A binder for this site had to cover a chemically mixed surface. The target, a PH domain-containing protein from Eubacteriales, presented strands, loops and helices in which aromatic and aliphatic side chains lay among charged and polar ones. Burying nonpolar groups is generally favorable, but their polar neighbors then need partners to replace the water they lose.

The target sequence was: MKTRLISCNRDWTSLTVIDNKGKHHILSYNDIDKIKLGYFTQRKLFTKKTSEKIEFVLKNNSSIILTKVMDWNYFDQYKREVIKFANDNKIKIEV

The starting design, a helical minibinder of 92 residues, was: MSLKDEVAKLAIKAFKNISKENIKAALEAAIKLMEEGGRGSFESIFYVVLRNKGAKKAQKLVYEIIERSKRKQSVKEKIKDAKEVIKVLESE

Modelled complex:
Amino acid sequence: MKTRLISCNRDWTSLTVIDNKGKHHILSYNDIDKIKLGYFTQRKLFTKKTSEKIEFVLKNNSSIILTKVMDWNYFDQYKREVIKFANDNKIKIEV
Amino acid sequence: MSLKDEVAKLAIKAFKNISKENIKAALEAAIKLMEEGGRGSFESIFYVVLRNKGAKKAQKLVYEIIERSKRKQSVKEKIKDAKEVIKVLESE
């Protein structure tokens, strides 16, 4: 099941995300501690896969991760939208 | 509490406890925010409408709104669409 960003680009107050179990989350700008950009490596049977990620680190110390390999048709759009959302709300971005 | 915080709180409440009343409250707060020059869309709240199984007319309207929102829309058009969703939810 893919983690997907559903709405972000013009919704200043919150993001809607579906996690890898299909559970829907709505995250206000106040729920997010920081956003980590970078790479996520998964080990699969006989292989190792590395992909770009967007990680929402929440103030309750949990995380929600989007990866390019799980939704690469929209990942670059999501990244641009998340960066704008973070800048507009002064959320720290770590690379 | 700022209006931006109130919209976020109401959207979360509607997401966790889906009802016409909660969706309407979230949309009304978001309309007020947009009227005061805030940025935004109603996408997160419209997503809650699509999860409200009993609201078939409102869901059909939201699908139509999402389709036309792929084109550029003014703030006034967005507010008009949100108000129409409220009216349909109330009339069900």

All structures and binding outcomes described here were computed by a predictive model, and none was measured. At each step a script altered the template, meaning the best design up to that point, and the variant replaced it only if it ranked better. All changes refer to binder residues.

## Step 1: S44Q

The change S44Q, in helix 3, ranked worse than the starting design. Glutamine put a longer polar side chain in place of a compact hydroxyl. Neither design could be placed reliably on the target, so no contact explained the difference.

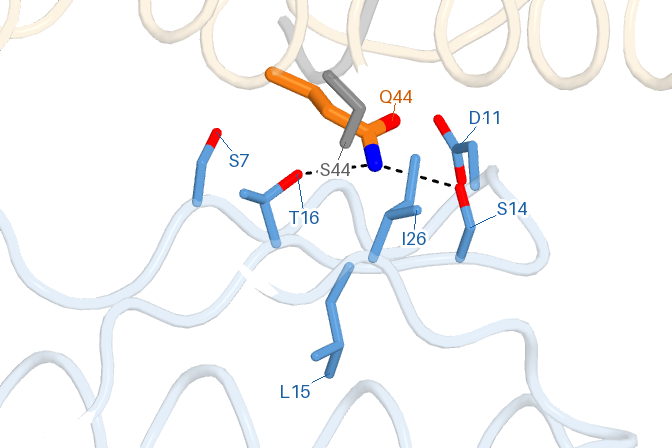
S44Q near target D11, S14 and T16, with the old side chain gray, the new one orange and target residues blue. Each close-up shows one of several predicted models, with close polar atoms joined by dashes; the text counts only contacts that most of the models share.

## Step 2: K4M and I12F

Together, K4M and I12F had a negative predicted effect. They removed a charge from helix 1 and added an aromatic ring. The binding mode remained uncertain, leaving the loss unexplained, and the starting design was kept.

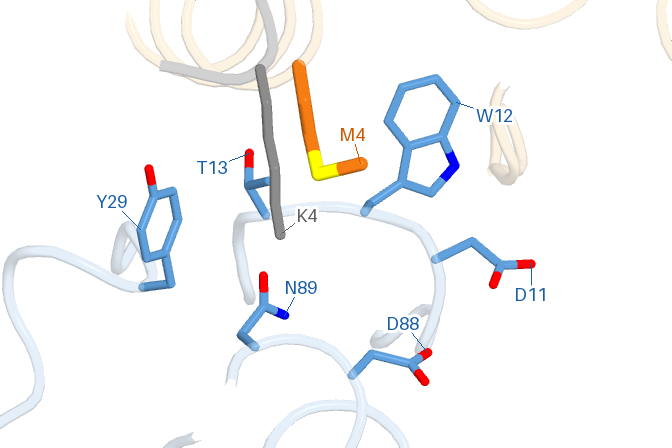
K4M with target W12, Y29, D88 and N89.

## Step 3: L50Y

In helix 3, L50Y gave a predicted gain. The binder now adopted a well-defined pose, with the tyrosine lying against target M1. An aromatic face suits the flexible, polarizable side chain of methionine, and this pairing may have helped settle the helix on the target. The variant became the template.

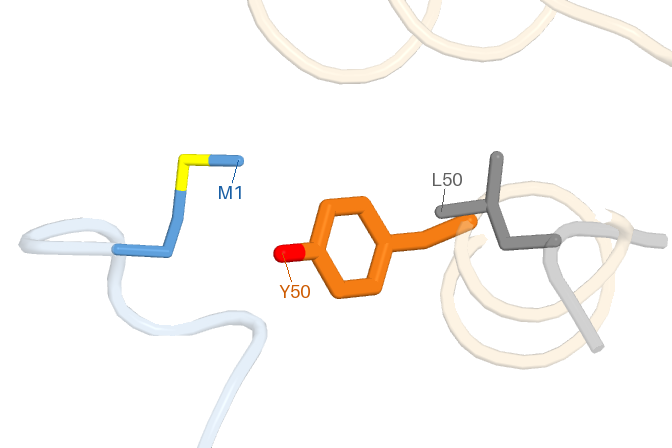
L50Y beside target M1.

## Step 4: R39K and F42Y

The variant carrying R39K, in the loop before helix 3, and F42Y, within that helix, ranked better. Like arginine, lysine rested against target W12 and formed a salt bridge with target D88, but it lacked arginine's close approach to the positive charge of target K84. Either ring at position 42 only grazed target D11. Reduced repulsion was a plausible explanation, although the changes were not tested separately. Both were carried forward.

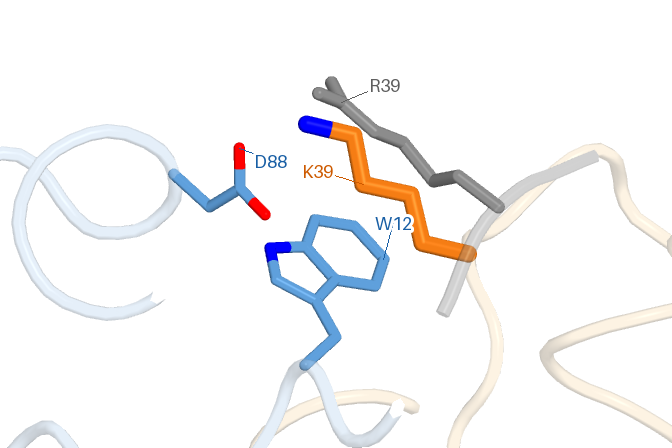
R39K with target W12 and D88.

## Step 5: Y42P and Y47H

Changing helix 3 with Y42P and Y47H produced a large predicted loss, and the pose became uncertain. In the template, binder Y47 lay against target T16 and H24 and hydrogen-bonded to the latter, whereas Y42 was marginal to the interface. Histidine may have been too short to do the same work, and proline, lacking an amide hydrogen, may have disturbed the start of the helix.

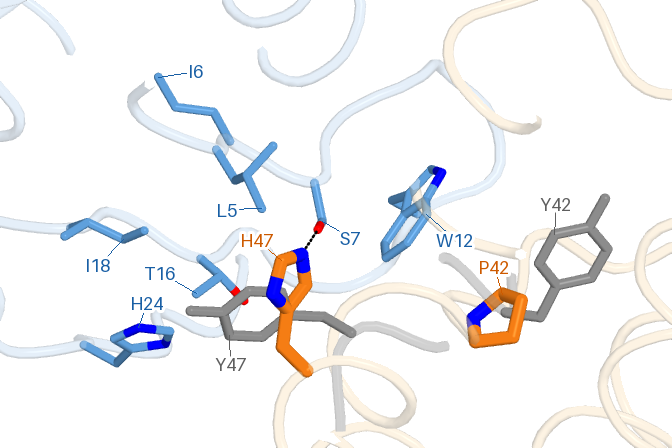
Y47H and Y42P with target W12, T16, I18 and H24.

## Step 6: V7A and L33F

V7A in helix 1 and L33F in helix 2 were together expected to reduce affinity greatly. The valine had contacted target T13 and the leucine target W12, adjacent residues of one loop. The variant had no reliable placement, perhaps because alanine left a gap or because phenylalanine crowded the tryptophan.

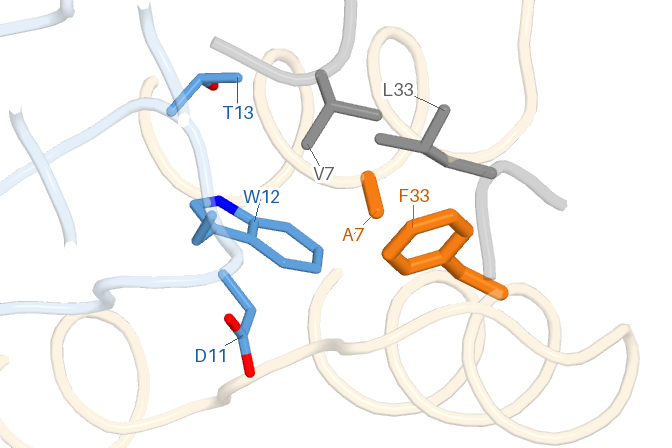
L33F and V7A with target D11, W12 and T13.

## Step 7: K4H and E43S

The predicted effect of K4H with E43S was strongly negative, and no clear binding mode survived. Binder K4, in helix 1, had stretched along target W12 and Y29 and hydrogen-bonded to target N89, a role suited to a long hydrocarbon stem with a polar tip. Binder E43, in helix 3, had contacted target R10 and D11, with hydrogen bonds to D11 involving the backbone, despite their shared negative charge. Either replacement may have lacked the necessary reach.

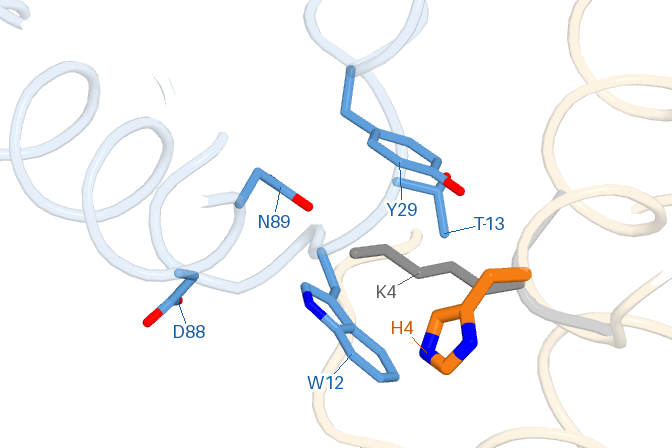
K4H, with the variant laid onto the earlier pose, near target W12, Y29 and N89.

## Step 8: S41N and I66F

Combining S41N, in the loop, with I66F, in helix 4, gave a predicted loss. Serine had only skimmed the target, whereas asparagine contacted target D11 and T13 and hydrogen-bonded to W12 and T13. Position 66 traded a faint contact with target I6 for faint ones with R4 and N9.

Elsewhere, binder K4 gained a contact with target T13, and Y42 a backbone hydrogen bond to target D11. However, binder V7 and E43 lost packing against target T13 and D11, respectively, and S44 lost its bond to the backbone of target S14. The new interactions may have displaced more useful ones, and the template was retained.

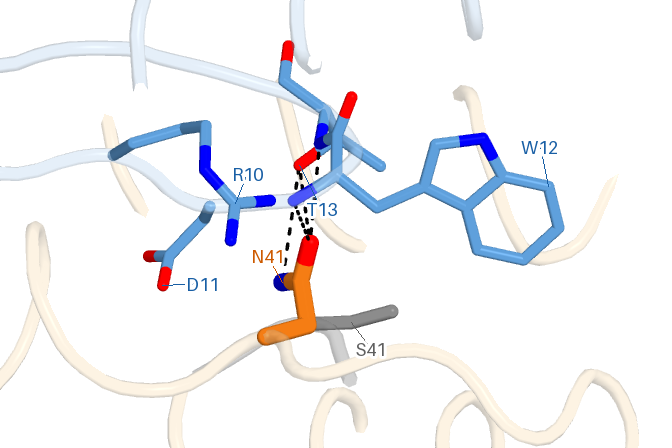
S41N with target R10, D11, W12 and T13.

## Step 9: E43M and S44D

With E43M and S44D in helix 3, the design ranked far worse and could not be positioned with confidence. Binder S44 had hydrogen-bonded to target D11 and S14. Aspartate cannot ordinarily donate a side-chain hydrogen bond as serine does, and its charge may have repelled target D11. Methionine removed a similar charge conflict at position 43, but its own effect could not be separated.

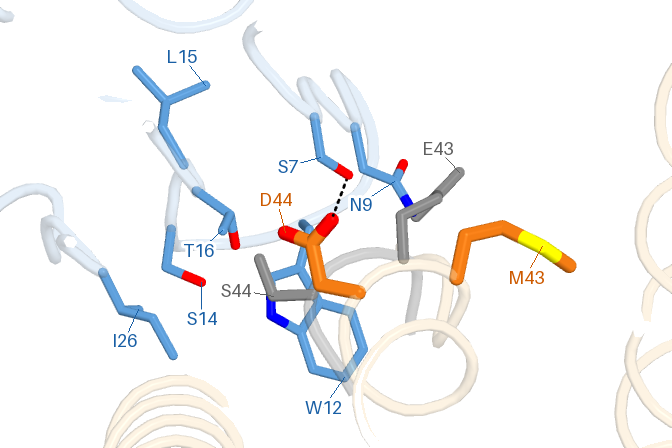
S44D and E43M with target N9, W12, S14 and T16.

## Step 10: Y42N and K70Q

Y42N in helix 3 and K70Q in helix 4 had a positive predicted effect. Asparagine brushed target D11 as tyrosine had, while position 70 moved from a glancing contact with target Q77 to one with target R4. A neutral amide might be better tolerated than lysine near that arginine, but such slight contacts did not account for the gain. Both changes entered the template.

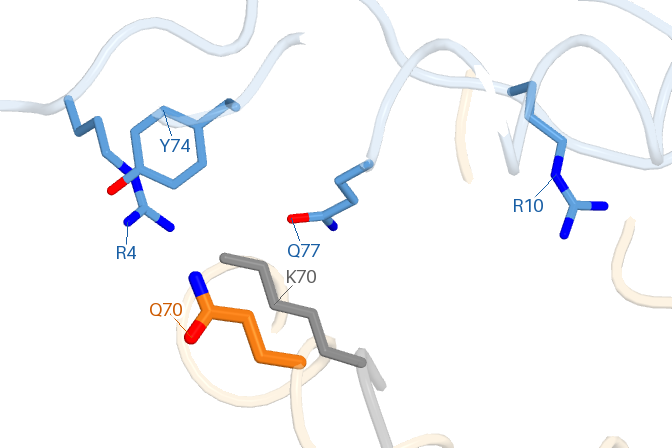
K70Q with target R4, R10, Y74 and Q77.

## Step 11: K4W and D5H

A large predicted loss followed K4W and D5H in helix 1. Next to binder K4 and its contacts with target W12, Y29 and N89, binder D5 had hydrogen-bonded to target Y29 and N30. The variant lacked a dependable pose, suggesting that one or both rings fitted poorly where a flexible amine and a small carboxylate had been.

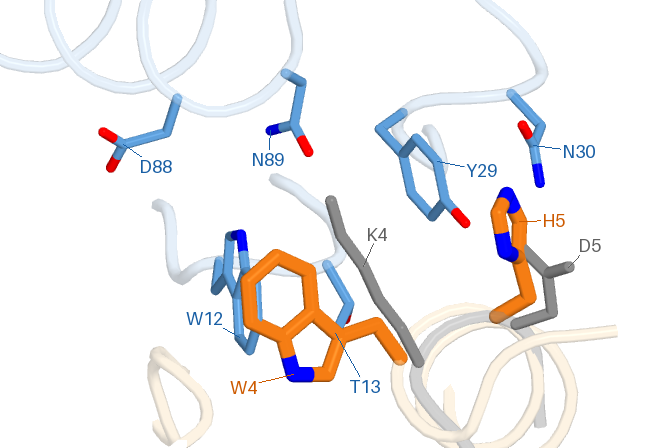
K4W and D5H, with the variant laid onto the earlier pose, near target W12, Y29, N30 and N89.

## Step 12: K78S

The predicted effect of K78S, in helix 5, was neutral. Neither lysine nor serine made persistent contact with the target, consistent with a position outside the interface. The change was not adopted.

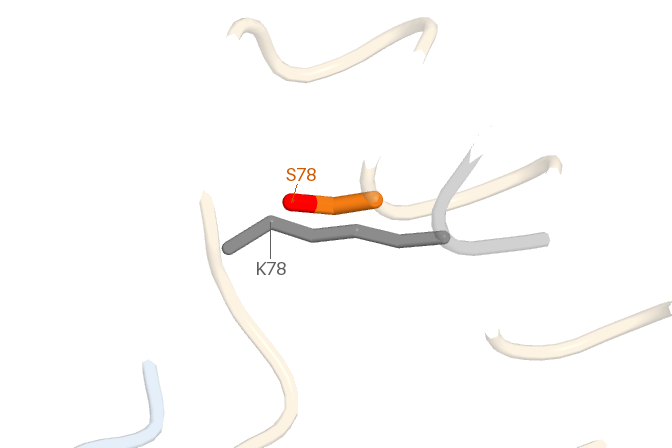
K78S, with no target residue near enough to be drawn.

## Step 13: K4E and E67R

The charge reversals K4E and E67R ranked far worse, leaving the binder without a settled position. Binder E67, in helix 4, had formed a salt bridge with target R4, which arginine would be expected to repel. Glutamate at position 4 removed the amine available to target N89 and would have put an acid near target D88. Either could have caused the loss.

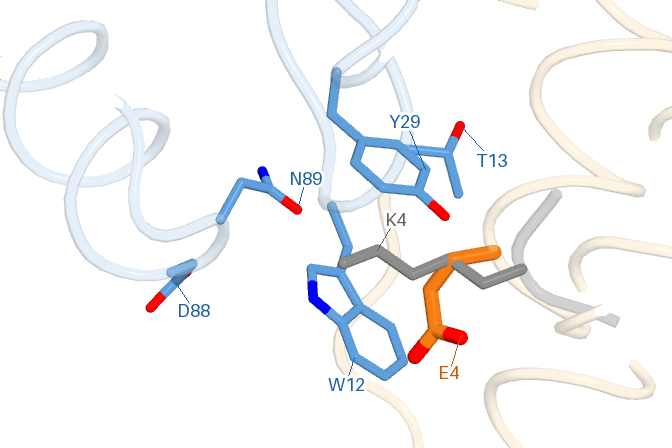
K4E, with the variant laid onto the earlier pose, near target W12, Y29, D88 and N89.

## Step 14: L33K and Q70Y

Introducing L33K in helix 2 and Q70Y in helix 4 was expected to reduce affinity sharply. Tyrosine found a new partner in target Y78, but lysine did not maintain leucine's contact with target W12. Binder K39 also parted from target W12 and D88, and G40 lost its backbone hydrogen bond to that tryptophan. The new aromatic contact apparently could not offset the disruption around target W12.

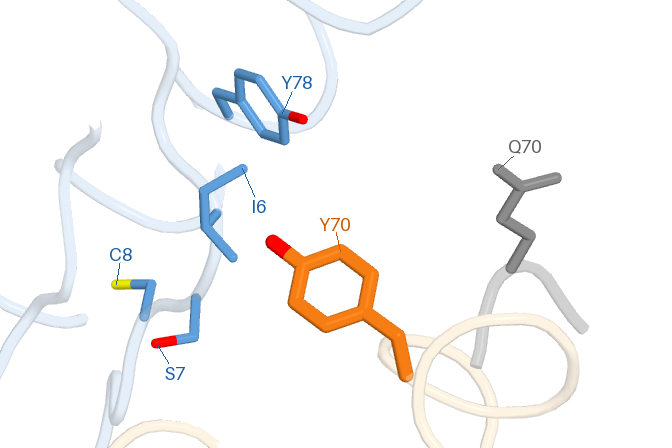
Q70Y, with the old binder laid onto the new pose, near target I6, S7, C8 and Y78.

## Step 15: N42L and S44N

For N42L and S44N, both in helix 3, the predicted effect was strongly negative, and the pose was no longer well defined. Position 42 had hardly engaged the target, whereas S44 had bonded to target D11 and to both the backbone and side chain of target S14. Variants with glutamine, aspartate or asparagine at position 44 had all ranked worse, suggesting a need for serine's small hydroxyl, although only glutamine was tried alone.

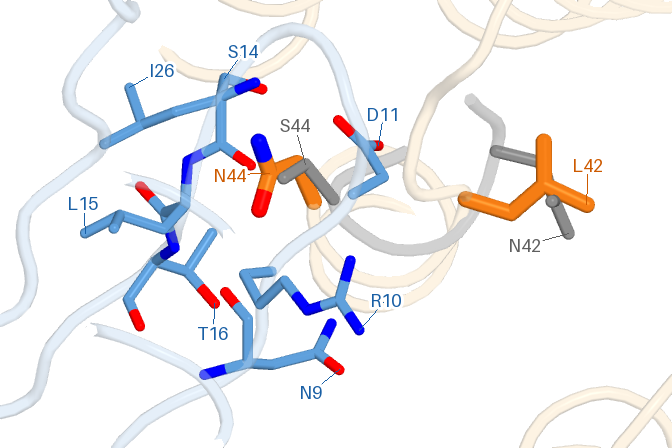
S44N and N42L, with the variant laid onto the earlier pose, near target D11, S14 and T16.

## Step 16: D5L

On its own, D5L in helix 1 caused a large predicted loss. Aspartate had hydrogen-bonded to target Y29 and N30, whereas leucine made no lasting contact, and the binder shifted. Because the two side chains branch similarly but leucine cannot accept hydrogen bonds, the result suggested that these polar interactions helped hold helix 1 in place.

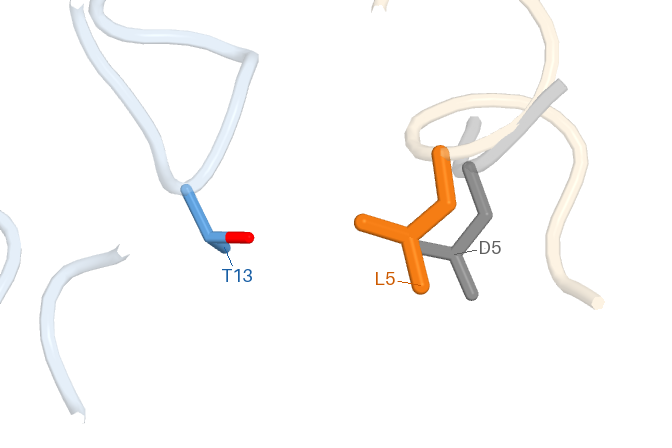
D5L, with the old binder laid onto the new pose, near target T13.

## Step 17: F15T and K39W

The pairing of F15T in helix 1 with K39W in the loop ranked far worse and yielded no trustworthy pose. Binder F15 had covered target H24, H25 and I26, a stretch of strand probably too broad for threonine. Tryptophan at position 39 added bulk beside target W12 and could not preserve the salt bridge to target D88. Their separate contributions were unresolved.

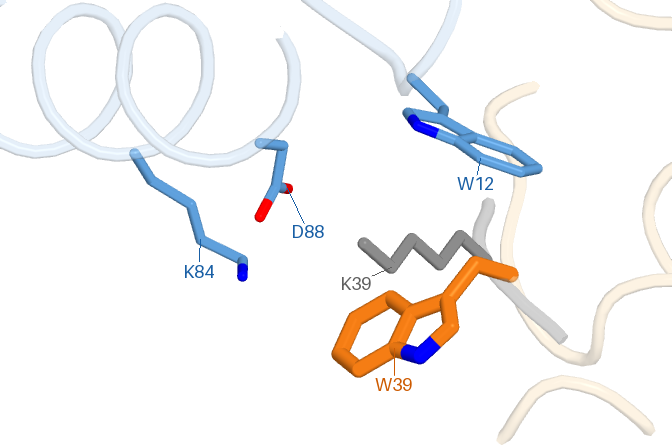
K39W, with the variant laid onto the earlier pose, near target W12, K84 and D88.

## Step 18: K39M and G40K

The adjacent loop changes K39M and G40K led to a large predicted loss. Methionine lay against target D11 and W12 but gave up the salt bridge to D88. At position 40, glycine's backbone hydrogen bond to target W12 gave way to a slight contact, and binder E43 and S44 lost their backbone bonds to target D11. The missing charge may have mattered, as may glycine's ability to adopt conformations that strain other residues.

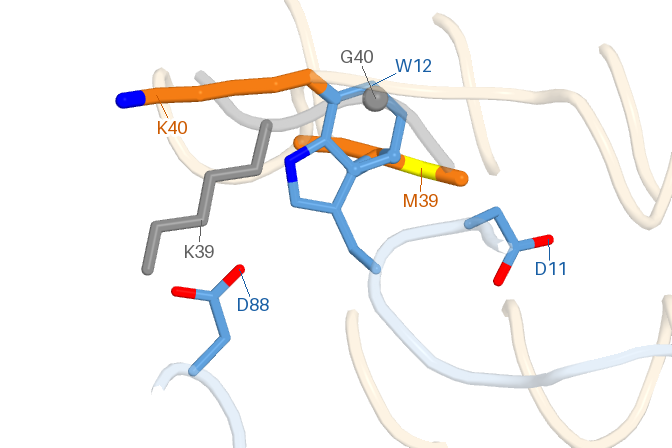
K39M and G40K with target D11, W12 and D88.

## Step 19: Y63Q

In helix 4, Y63Q left the ranking essentially unchanged. Tyrosine had rested against target M1 and T3, while glutamine had no consistent partner. That contact with the target's N-terminal loop therefore appeared to contribute little. The template kept its tyrosine.

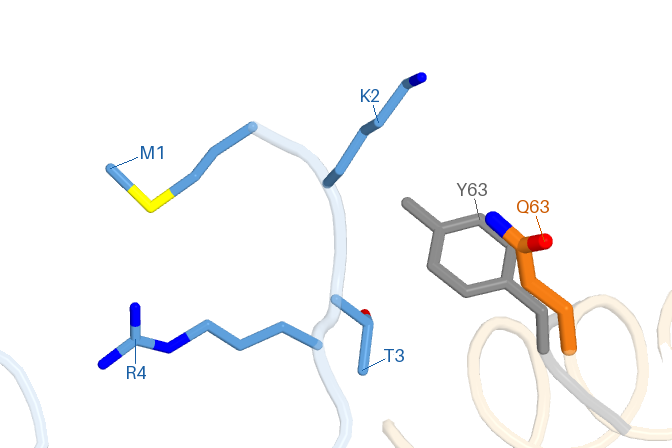
Y63Q with target M1, K2, T3 and R4.

## The resulting design and the preferences of the site

The best design overall was the template from step 10. It carried R39K, F42N (by way of tyrosine), L50Y and K70Q, ranked far better than the start and had a confidently predicted interface.

Its sequence was: MSLKDEVAKLAIKAFKNISKENIKAALEAAIKLMEEGGKGSNESIFYVVYRNKGAKKAQKLVYEIIERSQRKQSVKEKIKDAKEVIKVLESE

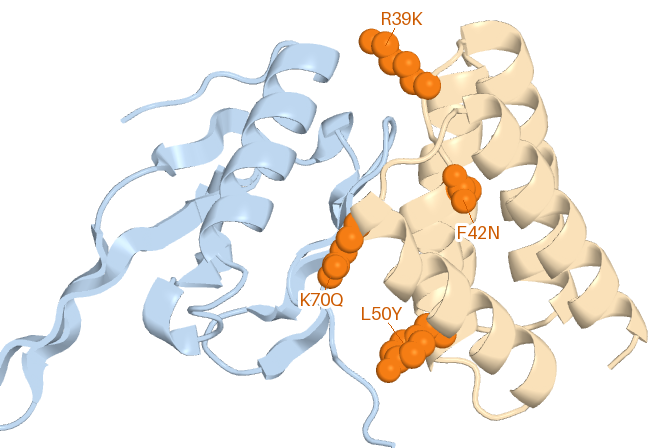
The final complex, with the target pale blue, the binder pale orange and side chains that differ from the start as orange spheres.

The predictions favored a binder that surrounded target W12 and hydrogen-bonded to the residues beside it. Leucine at binder position 33 and lysines at 4 and 39 supplied hydrocarbon surface for the tryptophan, with the lysines also reaching target N89 and D88, respectively. Glycine at 40, glutamate at 43 and serine at 44 bonded to the target segment from N9 to S14, largely through backbone groups, and valine at 7 covered target T13.

Around this center, the favored design placed aromatic rings at positions 15 and 47 against the target's strands, and an acid at 67 opposite target R4. Single changes gave the clearest support to tyrosine at 50, which finally lay against target T3, and to aspartate at 5, a hydrogen-bond acceptor for target Y29 and N30. Most other preferences were inferred from paired changes and were less certain. Positions 63 and 78 tolerated the polar replacements tried.

The predictions argued against a nonpolar residue at 5, larger side chains at 40 or 44, charge reversal at 4 or 67, and rings in place of the lysines flanking target W12. New contacts brought no predicted benefit when they came at the expense of the packing and hydrogen bonds around that tryptophan.